# A helical minibinder on the strands of ribosomal protein uS9

The surface covered by the binder consisted of several β-strands, adjoining loops and the edge of a helix on small ribosomal subunit protein uS9 from *Novipirellula*. The effects reported here come from modelled structures and remain unverified predictions.

Target: MVAVKKDKINGDALGTGRRKSSVARVRVRAGSGNVTINSKPLNEYFVNAQDQASIIATLDAVSLADQVDVLVRVGGGGMTGQSGAVRMGLARALVSYDETLHEPLREGSYLTRDSRMKERKKPGLRGARRGVQFSKR

Starting binder: MEEEIERLLRIAVNIIWEKEERGEISEEEADDLVKYIAKQLEFLEENGRYEEAIEFLREIIRELLQ

This is the structural model for those sequences.
Amino acid sequence: MVAVKKDKINGDALGTGRRKSSVARVRVRAGSGNVTINSKPLNEYFVNAQDQASIIATLDAVSLADQVDVLVRVGGGGMTGQSGAVRMGLARALVSYDETLHEPLREGSYLTRDSRMKERKKPGLRGARRGVQFSKR
Amino acid sequence: MEEEIERLLRIAVNIIWEKEERGEISEEEADDLVKYIAKQLEFLEENGRYEEAIEFLREIIRELLQ
Repeated sequence: MVAVKKDKINGDALGTGRRKSSVARVRVRAGSGNVTINSKPLNEYFVNAQDQASIIATLDAVSLADQVDVLVRVGGGGMTGQSGAVRMGLARALVSYDETLHEPLREGSYLTRDSRMKERKKPGLRGARRGVQFSKR
Repeated sequence: MEEEIERLLRIAVNIIWEKEERGEISEEEADDLVKYIAKQLEFLEENGRYEEAIEFLREIIRELLQ
């Protein structure tokens, strides 16, 4: 029995990602490798090569880069937050697309919001730096 | 608690963007609402107020379905 999340209208595999104030709805369907963000090609929407590579690496991790089409609606926050939201939503959509992808994606840390845990969520040791917090730089 | 927040968020943003795709609201209206929701969730979660985040999302969904 496969627990997959599918769009009831079109049968697309769905995933939602969130990074700070950014939210992405990712749809994955069988296809030929087109990645569209807010109706634009990936490389037109995210101009930073690192953001592009991060999204493509998620597809490469499960060997689906040429076998699926990815459609993304993303909003909120800035481009860095949006690319993070998209990456997370894509990983979740891929698990919905094929539940057997859960283990490879989990092992590669594609299913966590931040690969570096809580260091940034707890900004600095109280008393270690007088009057300065990491997040206020 | 986080699974429920993610489930409700998925429902809410899908409704919002479906409305925008059907022309019921503008792209700007949809984007503003998504930003608002994400900011409220970040605030509530950072302050440990997860039950309030769930109720906030339920209220949003309730309004969207009317």

Each candidate added mutations to the template, the best binder so far, and was compared with it.

## Helix 1 and the target strands

Following E6S/W17R/L41V/E46R, the binder was predicted to bind far less tightly. No reliable pose emerged. In the template, Glu6 formed salt bridges with target Arg18 and Arg92, Trp17 lay against target Arg25, Arg73 and Val74, and Leu41 met target Arg18. Removing an acid and placing arginine among arginines plausibly caused repulsion.

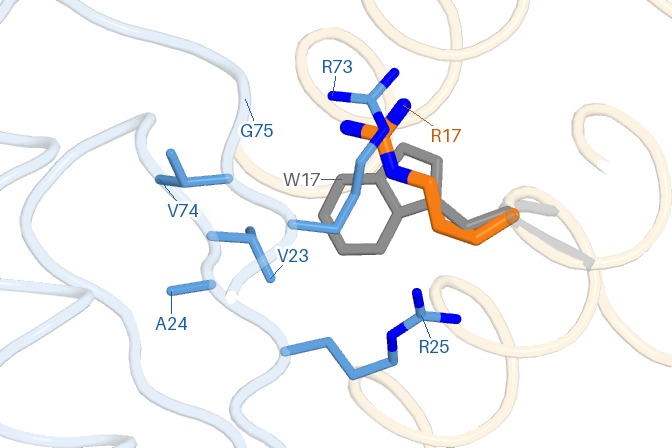
W17R overlaid on the template pose near target Arg25, Arg73 and Val74, with the old side chain gray, the new one orange and target residues blue. These views use one predicted model apiece and draw its polar contacts as dashes; the text follows the consensus of the predictions, so the two can differ.

When E6L/E18D/K35R/E42D was tried, modelled binding dropped. The pose shifted, and Leu6 only grazed target Arg92, forfeiting the glutamate's salt bridges. Asp18 paired with target Arg25 instead of Arg27, while Arg35 kept its contact with target Gly76.

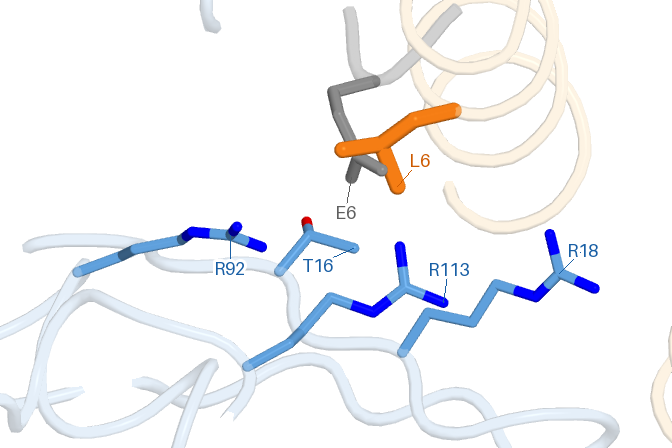
E6L beside target Arg18 and Arg92.

W17K/E21K/A38M appeared to impair predicted binding severely. The model could not place this candidate with confidence. Lysines replaced both Trp17 and Glu21, the salt-bridge partner of target Arg25, probably setting like charges against each other and obscuring any effect of Met38.

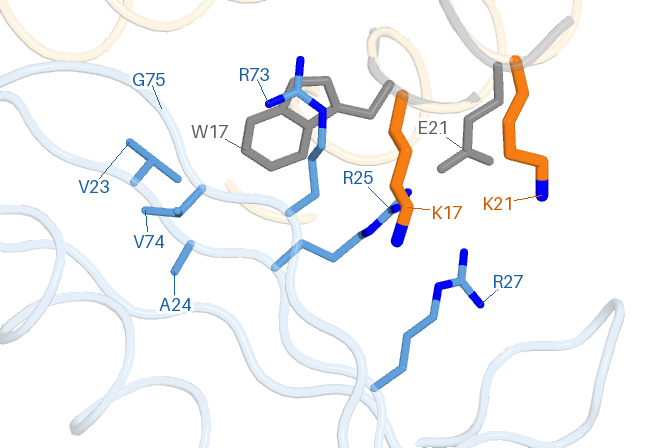
W17K/E21K overlaid on the template pose near target Arg25, Arg27 and Arg73.

The computed effect of L9W/R10N on binding was detrimental. The pose became uncertain. Leu9 had fitted against target Thr16, Arg18 and Val23, where tryptophan may have been too bulky. Removing the positive charge of Arg10 from beside target Lys5 did not rescue the candidate.

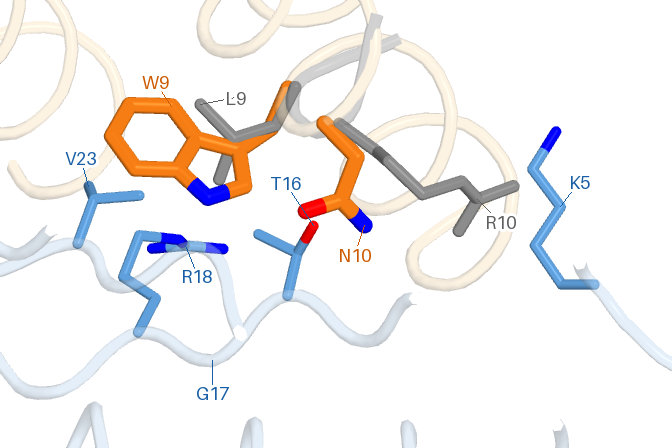
L9W/R10N overlaid on the template pose near target Lys5, Thr16, Arg18 and Val23.

Variant I5E/E6Y/W17Y/E42Y gave a large loss of predicted affinity. No dependable complex was obtained. Ile5 and Glu42 had been peripheral, so the likelier causes were the loss of the Glu6 salt bridges and the smaller ring at position 17.

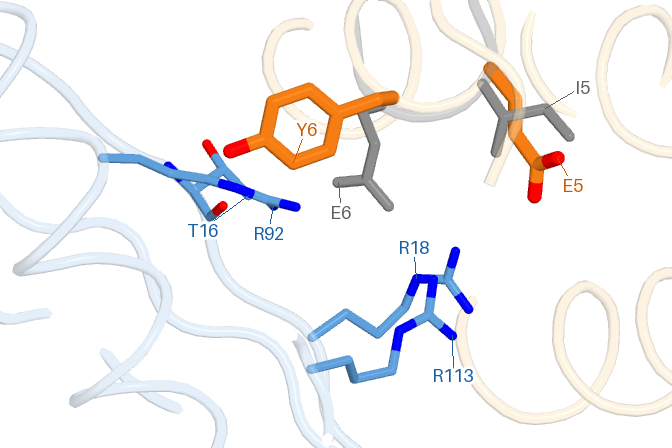
I5E/E6Y overlaid on the template pose near target Arg18 and Arg92.

After E6M/L9F/R10K/E21R, the binder was expected to bind much more weakly. Its placement was again unresolved. Two acids that had paired with target arginines were gone, Arg21 would have brought positive charge toward target Arg25, and Phe9 may have added crowding.

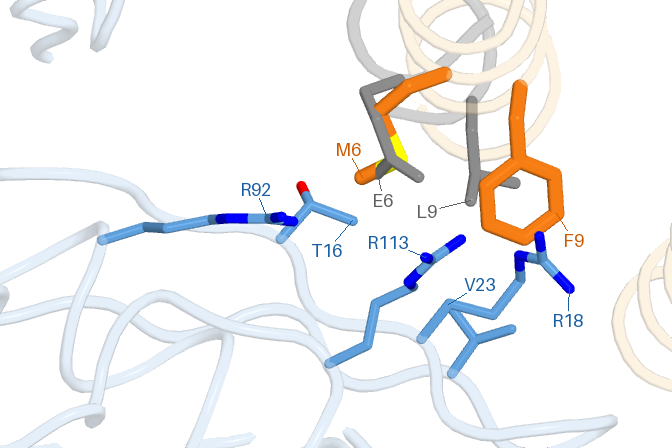
E6M/L9F near target Thr16, Arg18, Val23 and Arg92.

## Both helices across the target sheet

With R10E/A38M, modelled binding rose sharply. Arg10 had sat close to the like-charged target Lys5, whereas Glu10 formed a salt bridge with it and a hydrogen bond to target Thr16. Ala38 had met only target Ser21, but the longer methionine also reached target Arg18 and Val23.

The pose shifted, bringing Trp17 onto target Val23 and Glu21 into a salt bridge with target Arg27. Val34 moved from target Val23 to Gly75, while Leu9 and Lys35 lost packing against target Thr16 and Gly76, respectively. Charge pairing and fuller packing probably both contributed, although neither mutation was tested alone. This candidate became the template.

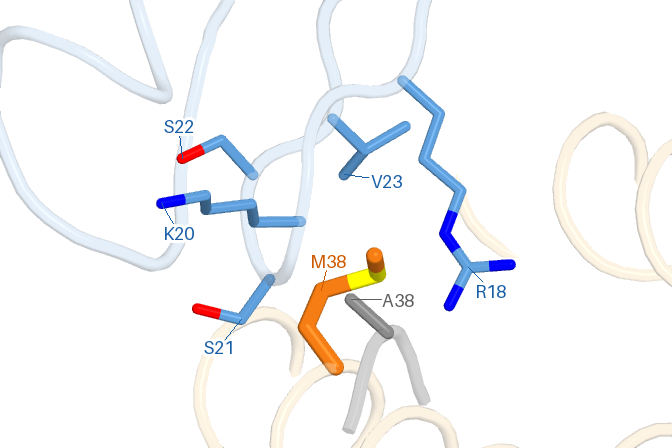
A38M beside target Arg18, Ser21 and Val23.

W17L/D31Q appeared to weaken predicted binding greatly. No convincing pose remained. Trp17 had spanned target Val23, Ala24, Arg25, Arg73 and Val74, an area leucine could hardly cover, and neutral Gln31 could not reproduce the salt bridge from Asp31 to target Arg73.

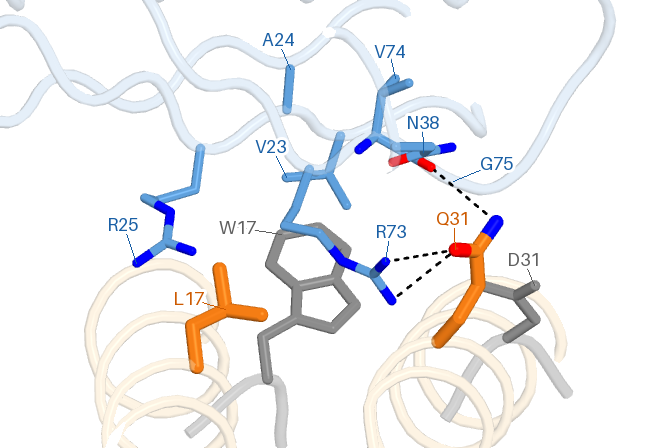
W17L/D31Q near target Val23, Arg25, Arg73 and Val74.

## The junction of strand and helix, and the neighbouring loop

The predicted effect of E6F/I25M/E42Q on binding was favorable. Glu6, by then paired only with target Arg92, gave way to a ring that lay against target Thr16, Arg18, Met88 and Arg92. An aromatic face can rest on arginine side chains while burying nonpolar surface. Position 25 stayed clear of the target and position 42 remained marginal, making Phe6 the likeliest source of the gain. All three mutations were carried forward.

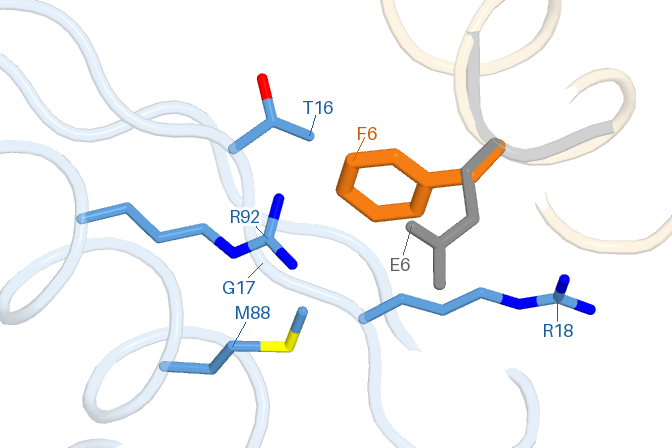
E6F near target Thr16, Arg18, Met88 and Arg92, with the old binder overlaid on the new pose.

Variant F6L/E10R/E45A showed a steep fall in computed affinity. The model settled on no trustworthy pose. The mutations removed the ring at position 6, the hydrogen bond from Glu10 to target Thr16, and the salt bridge from Glu45 to target Arg18. They also returned a positive charge to the vicinity of target Lys5.

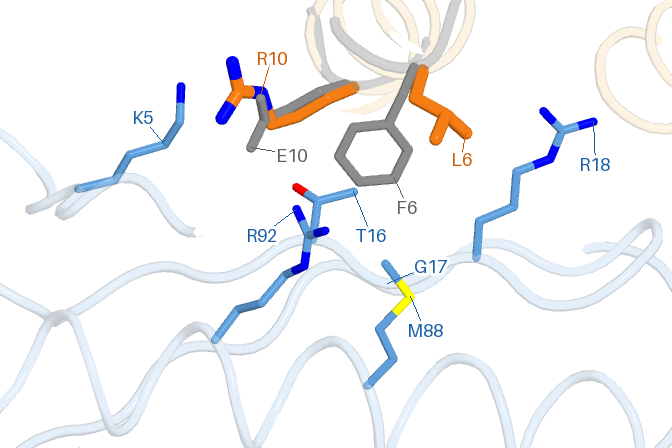
F6L/E10R overlaid on the template pose near target Lys5, Thr16, Met88 and Arg92.

Following M1I/E20I/M38R, binding was predicted to be far weaker. The binding mode was uncertain. Met1 had made no lasting contact, but Glu20 had paired with target Arg73, and Met38 had nestled against target Arg18, Ser21, Ser22 and Val23. That site probably tolerated a buried charge poorly.

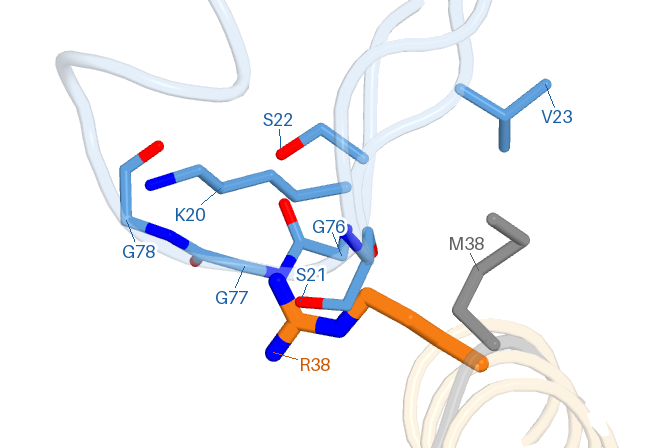
M38R overlaid on the template pose near target Ser21, Ser22 and Val23.

When F6M/M38L was tried, modelled binding declined. Met6 touched target Thr16, Gly17 and Arg18 but missed Met88 and Arg92, while Leu38 no longer reached target Arg18. Both replacements were hydrophobic, suggesting that shape and reach also mattered.

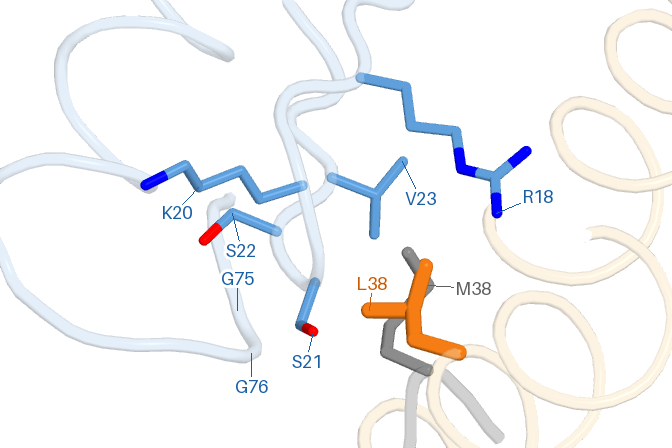
M38L beside target Arg18, Ser21, Ser22 and Val23.

E20F/K35L/M38E appeared to damage predicted binding badly. The binder adopted a different pose, in which Glu38 lay against target Thr16 and neither Phe20 nor Leu35 held a steady contact. The salt bridge from Glu20 to target Arg73 was lost. Even on this basic surface, an acid seemed a poor substitute for the packing of Met38.

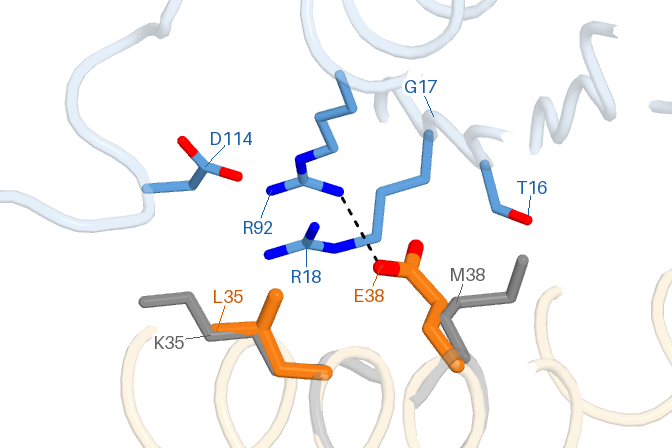
K35L/M38E with target Thr16, Gly17 and Arg18, the old binder overlaid on the new pose.

The computed effect of F6M/V13A/Q42R/E46D on binding was strongly detrimental. No pose could be assigned with confidence. Besides the loss of the Phe6 ring, shortening Val13 presumably loosened packing against target Val23, and Arg42 would have stood near target Arg18.

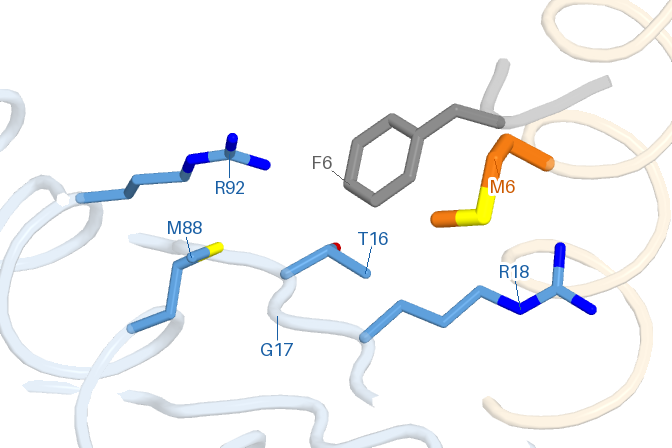
F6M near target Thr16, Arg18, Met88 and Arg92.

## The charged flank of helix 1

Variant N14D/E18D/D32A/Q40R produced a gain in predicted affinity. Asn14 and Glu18 had only brushed target Arg25. Both aspartates formed salt bridges with it, and Asp14 also paired with target Lys5. Gln42 additionally settled against target Ser21. Positions 32 and 40 lay off the interface, so the aspartates probably accounted for the improvement. The template took up all four mutations.

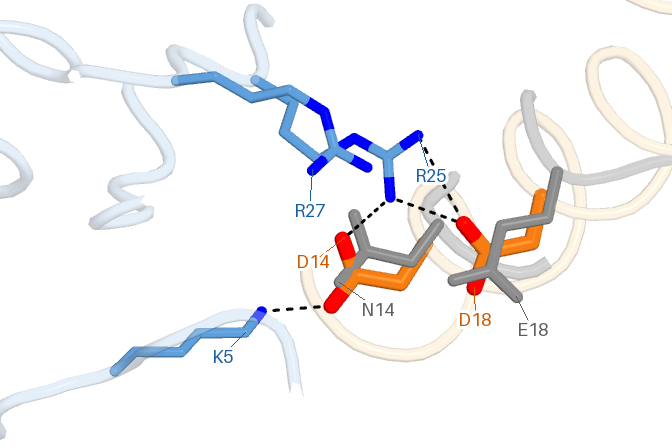
N14D/E18D beside target Lys5, Arg25 and Arg27.

After F6A/E21D, the binder was expected to bind less tightly. Ala6 kept none of the ring's contacts, which had come to include target Arg113. Asp21 still paired with target Arg25 but lost Arg27, consistent with its shorter reach.

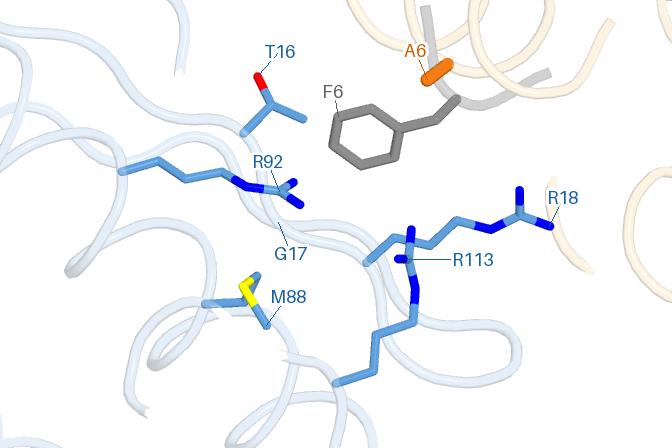
F6A near target Thr16, Arg18, Met88, Arg92 and Arg113.

With F6E/E10Q/D14S/W17F, modelled binding fell markedly. Glu6 formed salt bridges with target Arg92 and Arg113 in place of the ring's packing. Gln10 offered target Lys5 a hydrogen bond but no charge, Ser14 lost contact, and Phe17 retained only target Arg25 and Arg73. The new salt bridges apparently could not offset these combined losses.

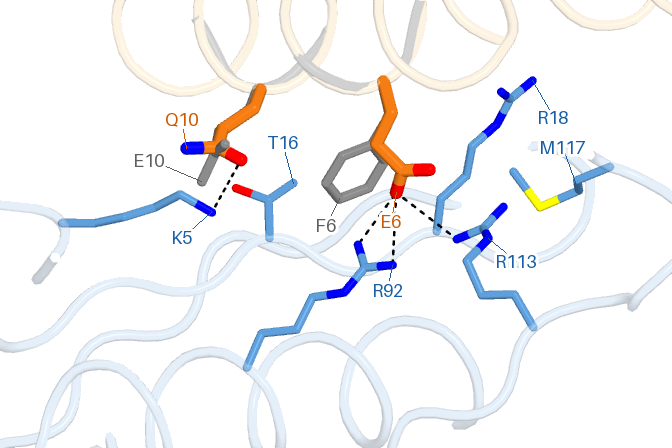
F6E/E10Q near target Lys5, Thr16, Arg92 and Arg113, with the old binder overlaid on the new pose.

## What the uS9 surface asked of a binder

The best design carried E6F/R10E/N14D/E18D/I25M/D32A/A38M/Q40R/E42Q. It had a confidently modelled interface and was predicted to bind far better than the starting binder.

Final binder: MEEEIFRLLEIAVDIIWDKEERGEMSEEEADALVKYIMKRLQFLEENGRYEEAIEFLREIIRELLQ

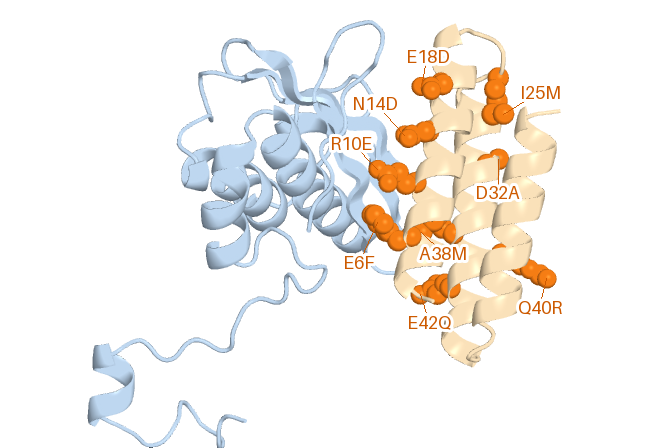
The final complex, with the target pale blue, the binder pale orange and side chains differing from the start as orange spheres.

Because mutations were always combined, individual preferences remained inferences. The predictions favored three large, uncharged side chains on the binder: Phe6 against target Met88 and nearby arginines, Trp17 across the strands, and Met38 between target Arg18 and Val23. The more compact Leu9 and Val13 completed the packing around target Val23.

Around this core, the predictions favored acids matched in length to their partners. Binder Glu10 and Asp14 served target Lys5, while Asp14, Asp18 and Glu21 surrounded target Arg25, with Glu21 also reaching Arg27. Binder Glu20 and Asp31 paired with target Arg73, and Glu45 with target Arg18.

The changes to avoid, on these predictions, were positive charge at binder positions 10, 17 and 21, either charge at 38, bulky rings at 9, and smaller replacements for Phe6 or Trp17.